# Side-chain changes in a minibinder against an RNA 2',3'-cyclic phosphodiesterase

The binder covered a surface of this gammaproteobacterial enzyme formed by its N-terminus, a strand and neighbouring loops, where exposed nonpolar groups lay beside charged side chains.

Target sequence: MAKRLFFGLWPSNRQREALRDPIKAAIGAVEGVPVLRGNWHITLVFLGPLPEQDIPALQAAAAEVTCDPFRLRLDRLEFWPRPKTACLLATGVPPALQSLHEALQGVAVKFGVQPEERFFRPHLTVVRRGRPFEPVPLAQPVLLEWSGFELLQSDSTPQGAQYSPLKQGSTDNS

Starting sequence of the 64-residue helical binder: MNFSQEELAELLEMDAEDLLEVFEEYWREKNGSGSPDAVLSEEFVREFREFIRFINELRRERRQ

Folding the sequences together gives this model.
């Protein structure tokens, strides 16, 4: 019927290794449930539930989107009270990342998704069901590079939400 | 779907992912089912998109 989808930045294994110790240091005293490192990501555009019959066309439209390489420096930890999450954020948004977000929003609109009118704030959620704290700079800022994006799905499991890339035609590309 | 003034104020501050969670709860209560399949139907997708459209229109009215 439908899948819960979004466009995002999906860390490589090397990038997850670079995040591991800085995240462990940042969240050591933060209350809540740490996000599994296999679920770390940065959302670019939320799509929500999309009929499965639209997925091939969505993948084709997304394949036309390109972006210049950019670097994102995650440099602080913030608590966001409505979702009750602790997130890593960057002080500045690279122009290429802003352009990528806007291009992908253009794709999403073609599939009936209303564009988010709020300011784009890229972030990596590291704790859920947390408790409030004052924003704090990271002791170990993390510099990550991307030149592309992934179409990701969200599945509910008994252990919580689980995220994974959605491959074209469901073909494994290992 | 009827919301108090306080509930509307909270909804207007939520992103689409949070709104999906709220709408899923509403949908399950309306249909009397806990089934995940009922939440992923084409009717659900259409109604959720209408809900988002309503929220965005209300945001525009109150942005003044």
């Amino acid at each position: 019927m439908a899948k819960r989808l979004f466009f995002g930045l999906w860390p490589s294994n090397r990038q997850r290794e670079a995040l591991r110790d800085p995240i462990k240091a940042a969240i050591g005293a933060v209350e809540g449930v740490p996000v599994l490192r296999g679920n770390w990501h940065i959302t670019l555009v939320f799509l929500g539930p999309l009929p499965e019959q639209d997925i091939p066309a969505l993948q084709a439209a997304a394949a036309e989107v390109t972006c210049d390489p950019f670097r994102l420096r995650l440099d602080r930890l913030e608590f966001w009270p409505r979702p009750k999450t602790a997130c890593l954020l960057a002080t500045g948004v690279p122009p290429a990342l802003q352009s990528l977000h806007e291009a992908l929003q253009g794709v999403a609109v073609k599939f009936g998704v209303q564009p988010e009118e709020r300011f784009f704030r890229p972030h990596l959620t590291v704790v859920r069901r947390g408790r409030p704290f004052e924003p704090v700079p990271l002791a170990q800022p993390v510099l990550l590079e991307w030149s592309g994006f992934e179409l990701l799905q969200s599945d509910s499991t008994p252990q919580g939400a689980q995220y994974s890339p959605l491959k074209q035609g469901s073909t494994d590309n290992s | 779907m009827n919301f108090s003034q306080e509930e509307l104020a909270e909804l207007l501050e939520m992103d689409a992912e949070d709104l999906l969670e709220v709408f899923e709860e509403y949908w399950r209560e309306k249909n009397g089912s806990g089934s995940p399949d009922a939440v992923l139907s084409e009717e659900f997708v259409r109604e959720f998109r209408e809900f988002i459209r309503f929220i965005n229109e209300l945001r525009r009215e109150r942005r003044q």

All structures and binding effects were computed, not measured, and may be mistaken. Each step mutated the current lead, which was replaced only when a variant improved on it. Mutated residues always belong to the binder.

## L20V/R28K

Leu20 packed against target Phe46 and Pro49, while Arg28 had no stable contact. Predicted binding after L20V/R28K was reduced. No reliable complex emerged; valine may have been too short to cover this nonpolar patch, although the mutations were not separated.

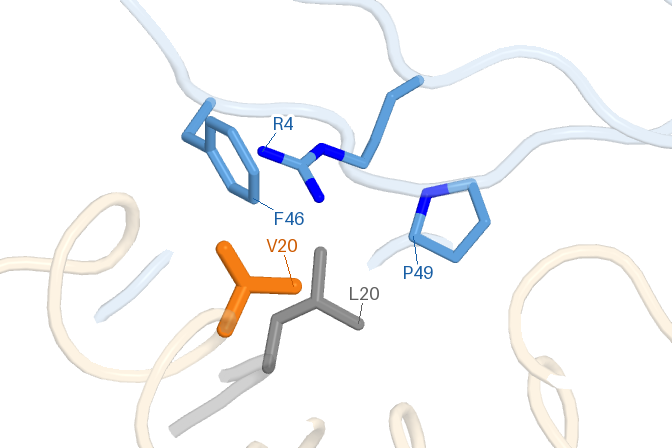
L20V near target Arg4, Phe46 and Pro49, with the old side chain gray, the new one orange and target residues blue. These views use one predicted model apiece and draw its polar contacts as dashes; some don't hold up in repeat predictions, and the text doesn't count them.

## L40W/R60Y

Leu40 lay against target Ala2, their backbones hydrogen-bonded, and Arg60 formed a salt bridge with target Glu117. With L40W/R60Y, the modelled hold loosened. The binder could not be placed confidently, leaving both indole bulk and the lost charge as possible causes.

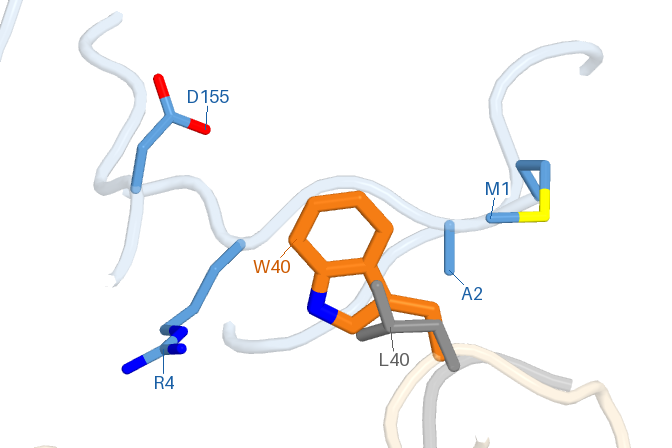
L40W with target Met1, Ala2, Arg4 and Asp155.

## M14V/R53E

The backbone of Met14 hydrogen-bonded to target Arg118, and Arg53 rested on target Gln114. Introducing M14V/R53E gave a predicted decline in binding. The binding mode was uncertain, so neither branching in the loop nor charge reversal could be singled out.

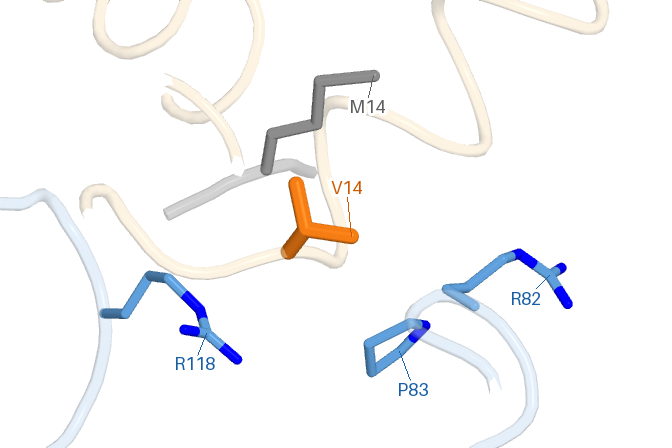
M14V with target Arg82, Pro83 and Arg118.

## P36E

Pro36, in the third helix, made no lasting target contact. Next to the current lead, the P36E variant was predicted to bind about equally well. Glutamate also stayed clear of the target, which probably explained the tolerance.

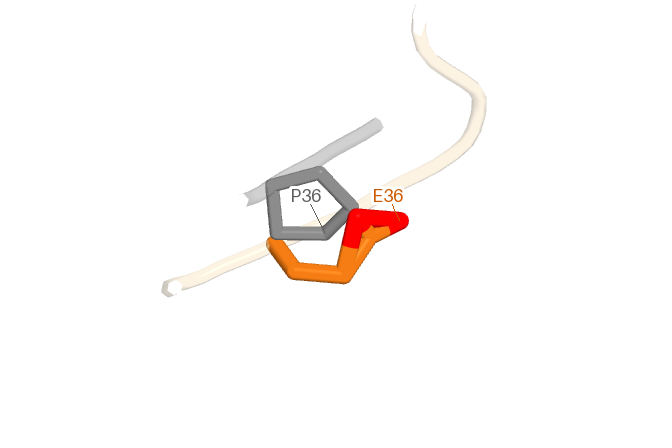
P36E, with no target residue close enough to draw.

## E17L/R49S

Glu17 packed on target Phe46, while Arg49 touched target Gly112 and hydrogen-bonded to the Phe111 backbone. After E17L/R49S, computed binding was weaker. No dependable pose was obtained, though serine would probably fall short of the loop that arginine reached.

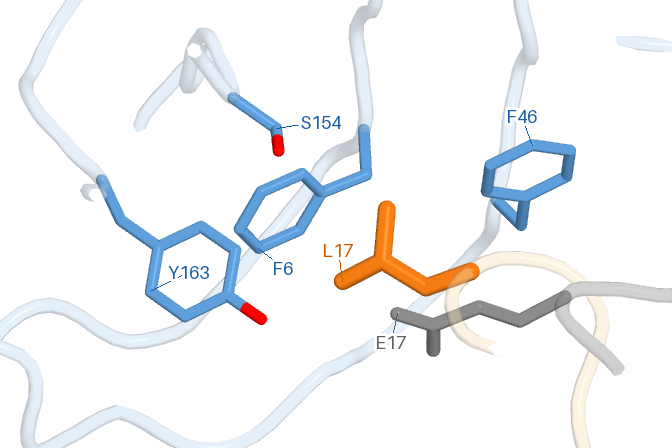
E17L with target Phe6, Phe46, Ser154 and Tyr163.

## A16N/F48Y

Ala16 touched target Phe46, and Phe48 packed on target Pro49. With A16N/F48Y, the predicted hold tightened, and this variant became the current lead.

Asn16 kept the Phe46 contact and hydrogen-bonded to the target's Gln114 backbone and to Glu116, engaging the latter through both side chain and backbone. Tyr48 remained on Pro49, and binder Val39 reached target Met1. An amide plausibly suited this polar loop, although the added tyrosine hydroxyl may also have mattered.

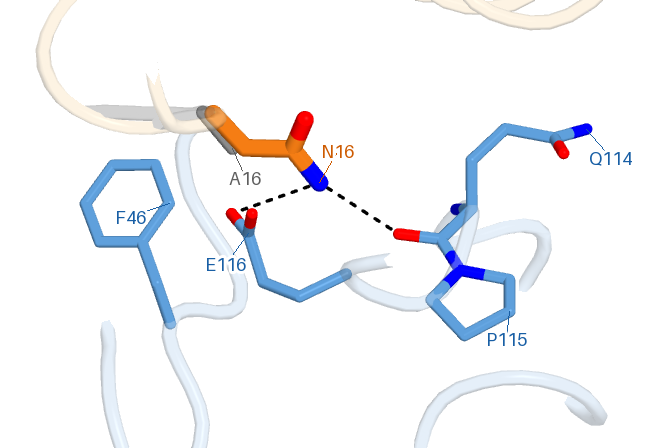
A16N with target Phe46, Gln114, Pro115 and Glu116.

## V45F/R49H

Val45 packed on target Pro49, and Arg49 still engaged target Phe111 and Gly112. Introducing V45F/R49H lowered predicted binding.

Phe45 spread over target Pro49, Leu50 and Pro51, while His49 touched Val113 without the former hydrogen bond. Binder Asn16 left target Phe46, and Val39 left Met1. The larger ring may have propped the binder away from the surface.

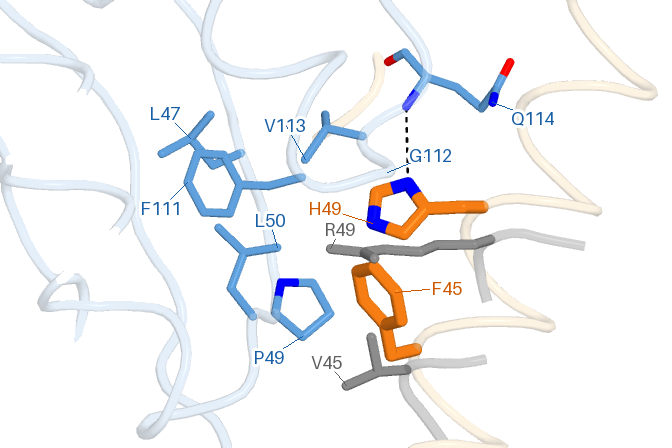
R49H and V45F with target Leu47, Pro49, Leu50 and the Phe111–Gln114 segment.

## N16A/N56A

Asn16 bonded to target Gln114 and Glu116, and Asn56 packed on target Glu117. The N16A/N56A variant was expected to bind about as well as the current lead.

Ala16 retained only the target Phe46 contact, while Ala56 settled on Gln114. Either the lost hydrogen bonds mattered little here or the new packing offset them.

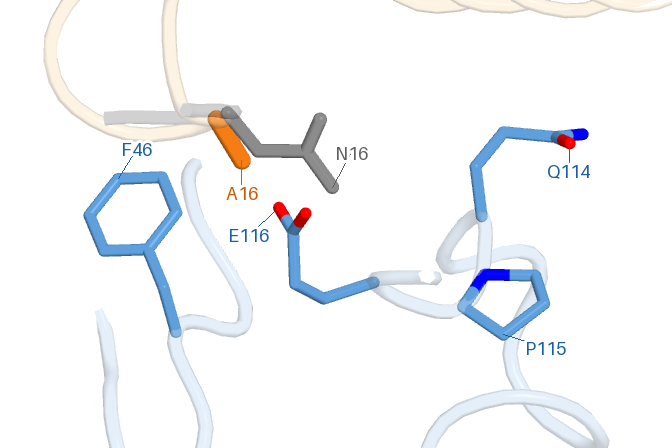
N16A with target Phe46, Gln114, Pro115 and Glu116.

## D18E/D37E

Asp18 grazed target Pro83, and Asp37 had no persistent partner. Predicted binding after D18E/D37E improved, and both mutations were carried forward.

Glu18 packed against target Arg82 and formed a salt bridge with it, whereas Glu37 only brushed Met1. Binder Glu13 and Val39 lost their packing on Arg82 and Met1, respectively. An extra methylene probably brought the acid at position 18 within reach, though neither mutation was tested alone.

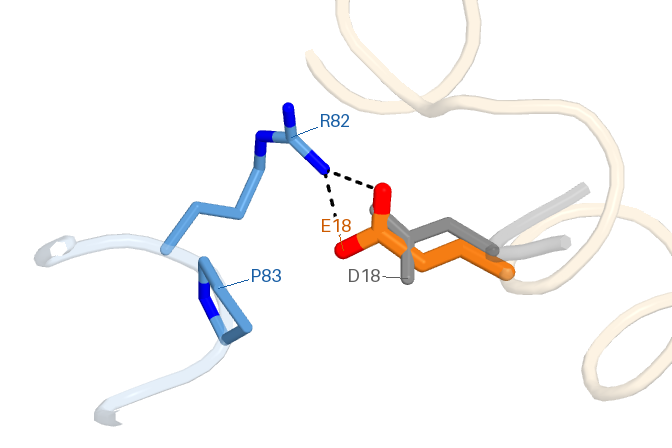
D18E with target Arg82 and Pro83.

## N16W/L40Y

Asn16 contacted target Phe46, Gln114 and Glu116, while Leu40 covered target Met1, Ala2 and Arg4. With N16W/L40Y, the modelled hold was essentially unchanged.

Trp16 lay across target Phe46 and Gln114–Glu116, keeping the Gln114 hydrogen bond but not those to Glu116. Tyr40 preserved the backbone bond to Ala2 and reached Pro49, which binder Val45 left. Broader aromatic packing may have balanced the losses.

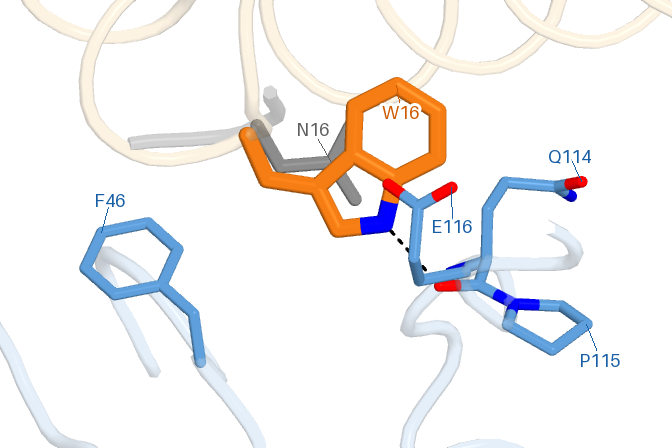
N16W with target Phe46, Gln114, Pro115 and Glu116.

## V45A

Val45 sat on target Pro49 and Pro51. Introducing V45A brought a predicted improvement in binding, making this the current lead.

Ala45 touched only Pro49, and binder Glu42 moved onto Pro51. Several contacts disappeared, including the Glu13 salt bridge to target Arg118 and the Arg49 bond to target Phe111. The contacts alone did not explain the gain; a methyl group may have let the helix seat better against the rigid prolines.

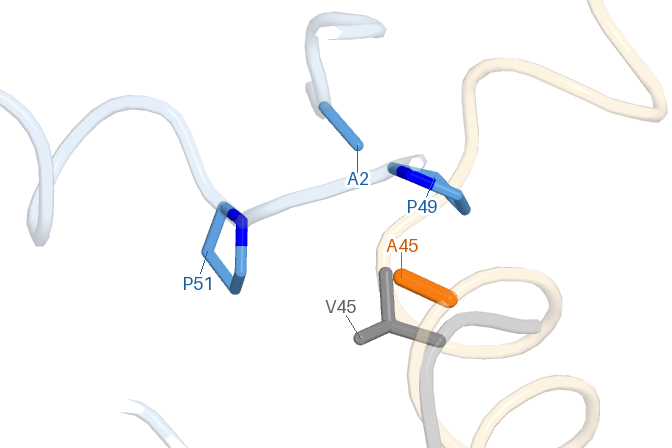
V45A with target Ala2, Pro49 and Pro51.

## L40M

Leu40 touched target Met1 and shared a backbone hydrogen bond with target Ala2. Compared with the current lead, L40M bound about equally well in the prediction. Methionine reproduced both contacts, as might be expected for a nonpolar side chain of similar size.

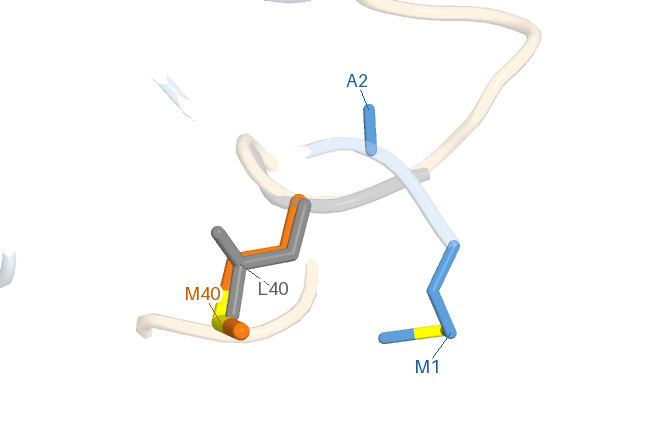
L40M with target Met1 and Ala2.

## E13D/D15R

Glu13 formed a salt bridge with target Arg82 and a backbone hydrogen bond with Arg118; Asp15 lay near the like-charged target Glu116. After E13D/D15R, computed binding was reduced.

Asp13 kept the backbone bond but lost the salt bridge. Arg15 packed on target Trp80 but approached Arg118, and binder Asn16 lost its contact with target Phe46. A shorter acid and an added positive charge probably suited these arginines poorly.

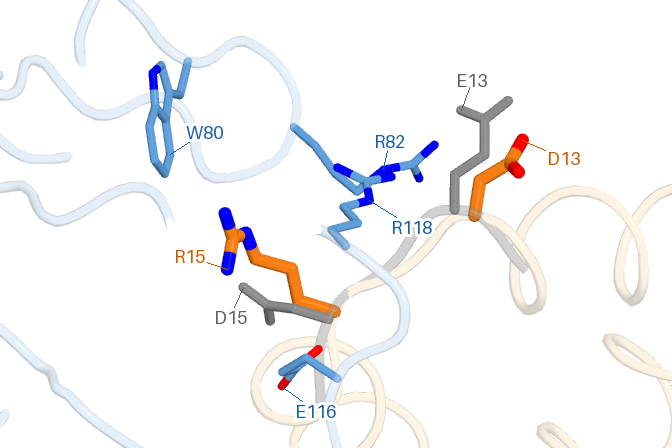
D15R and E13D with target Trp80, Arg82, Glu116 and Arg118.

## N16S

Asn16 packed on target Phe46 and Glu116 and hydrogen-bonded to Glu116 and the Gln114 backbone. With N16S, the predicted hold loosened greatly.

Ser16 retained the Phe46 contact and Glu116 hydrogen bonds, but lost the Gln114 bond and Glu116 packing. Asparagine and tryptophan had both made those contacts, suggesting that reach mattered. The explanation remained incomplete, because alanine also lacked them yet had been tolerated alongside N56A in an earlier lead.

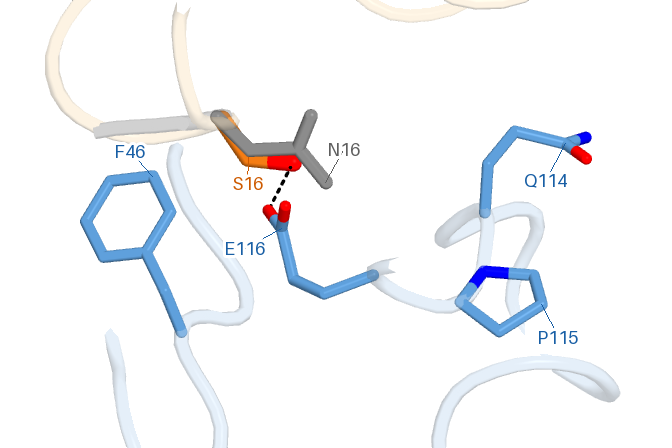
N16S with target Phe46, Gln114, Pro115 and Glu116.

## L20S/L40M

Leu20 covered target Arg4, Phe46 and Pro49, while Leu40 contacted target Met1 and Ala2. Introducing L20S/L40M led to a decline in modelled binding.

Ser20 touched only Phe46, and Met40 shifted its packing to Ala2 and Pro49. Because L40M alone had been neutral, the small polar serine was the likelier cause, presumably leaving the nonpolar patch underfilled.

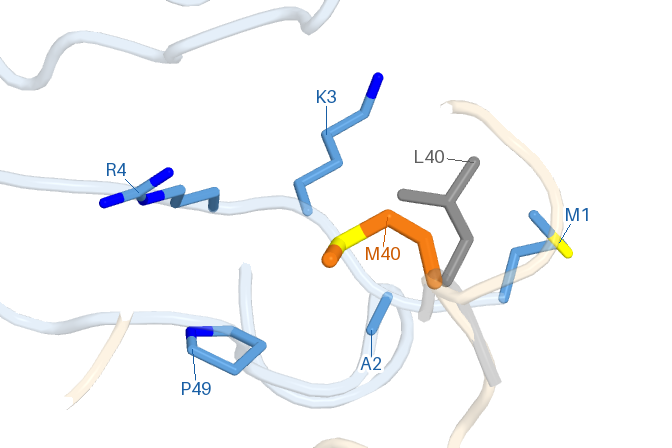
L40M with target Met1, Ala2, Lys3, Arg4 and Pro49.

## R49Y/N56A

Arg49 now hydrogen-bonded to the backbone of target Leu47 and Pro49, and Asn56 lightly touched target Gln114 and Glu117. The R49Y/N56A variant was predicted to bind better than the current lead, and replaced it.

Tyr49 kept those hydrogen bonds and added packing on target Pro49, Gly112 and Val113, while Ala56 packed on Gln114. Binder Asp15 gained a salt bridge to target Arg118, and Ala45 reached Pro51. Tyrosine plausibly helped by combining a hydrogen-bonding tip with a flat ring, though Ala56 may have shared the effect.

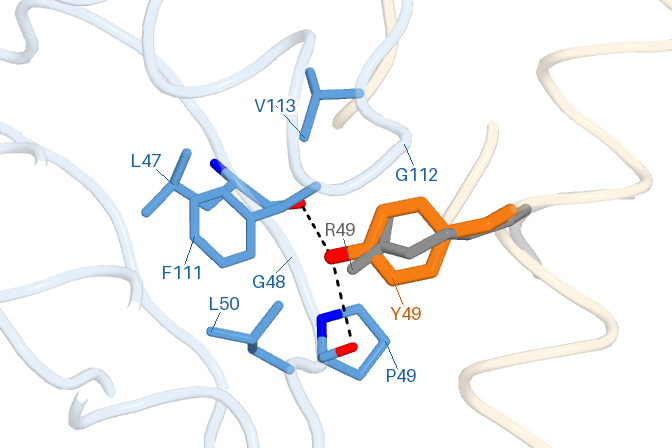
R49Y with target Leu47–Leu50 and Phe111–Val113.

## D15S/R46E

Asp15 was paired with target Arg118, whereas binder Arg46 had no regular contact. Predicted binding after D15S/R46E fell. Ser15 only skimmed target Glu116 and Arg118, and Glu46 found no partner, making the missing salt bridge the more direct explanation.

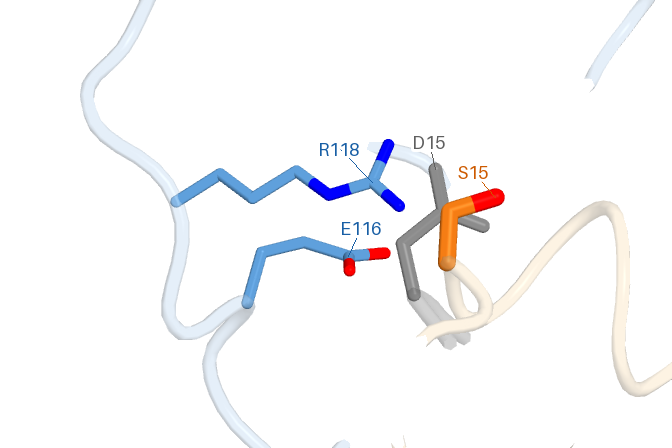
D15S with target Glu116 and Arg118.

## N2D/L58V

Neither Asn2 nor Leu58 consistently touched the target. With N2D/L58V, the computed hold stayed about the same. Both replacements remained outside the interface, probably accounting for the lack of effect.

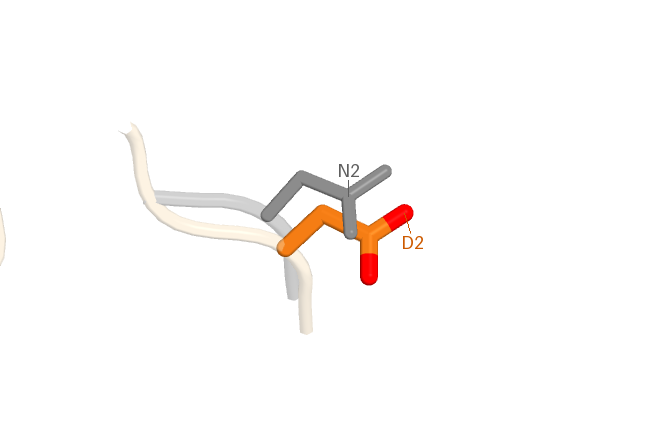
N2D, with no target residue near enough to show.

## D15S/A45V

Asp15 formed its salt bridge with target Arg118, and Ala45 packed on target Pro49 and Pro51. Introducing D15S/A45V gave weaker predicted binding.

Ser15 again lost the bridge, and Val45 touched only Pro51. Binder Tyr49 lost its bond to target Leu47 and its packing on Pro49 and Val113. Valine may have displaced the helix, consistent with the V45A result, but D15S could also account for the decline.

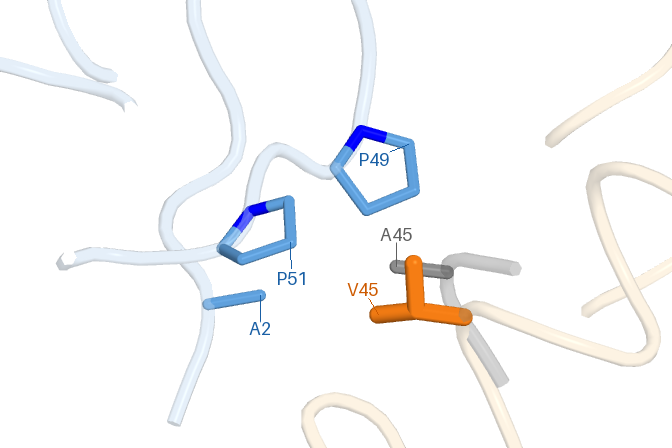
A45V with target Ala2, Pro49 and Pro51.

## Final design and target preferences

The best design came from the R49Y/N56A step and carried A16N/D18E/D37E/V45A/F48Y/R49Y/N56A. It was predicted to bind far better than the starting design, with a confidently modelled interface.

Final sequence: MNFSQEELAELLEMDNEELLEVFEEYWREKNGSGSPEAVLSEEFAREYYEFIRFIAELRRERRQ

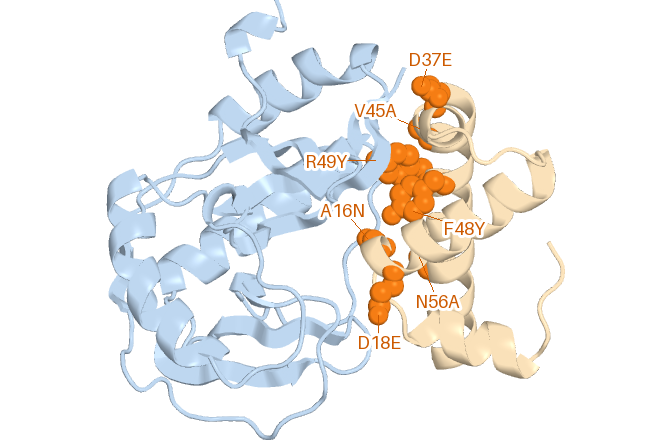
The final complex, with the target pale blue, the binder pale orange and side chains that differ from the start as orange spheres.

The predictions favored close nonpolar packing around target Phe46 and Pro49, supplied by binder Leu20, Phe44, Ala45, Tyr48 and Tyr49. Position 45 did best with a small side chain, and position 49 with a ring that could also hydrogen-bond to the target backbone. Along the target's Val113–Glu116 loop, Ile52 and Ala56 provided packing and Asn16 provided hydrogen bonds. Position 40 bonded to the target Ala2 backbone and accepted leucine or methionine.

Around this core, the models favored complementary charges: binder Asp15 and Glu18 toward target Arg118 and Arg82, Glu17 and Glu24 toward Arg4, and Arg63 toward Glu117. The clearest substitution to avoid was serine at position 16. On evidence from paired mutations, the predictions also disfavored shortening Leu20, placing a bulky ring at position 45, and removing or reversing the negative charge at position 15.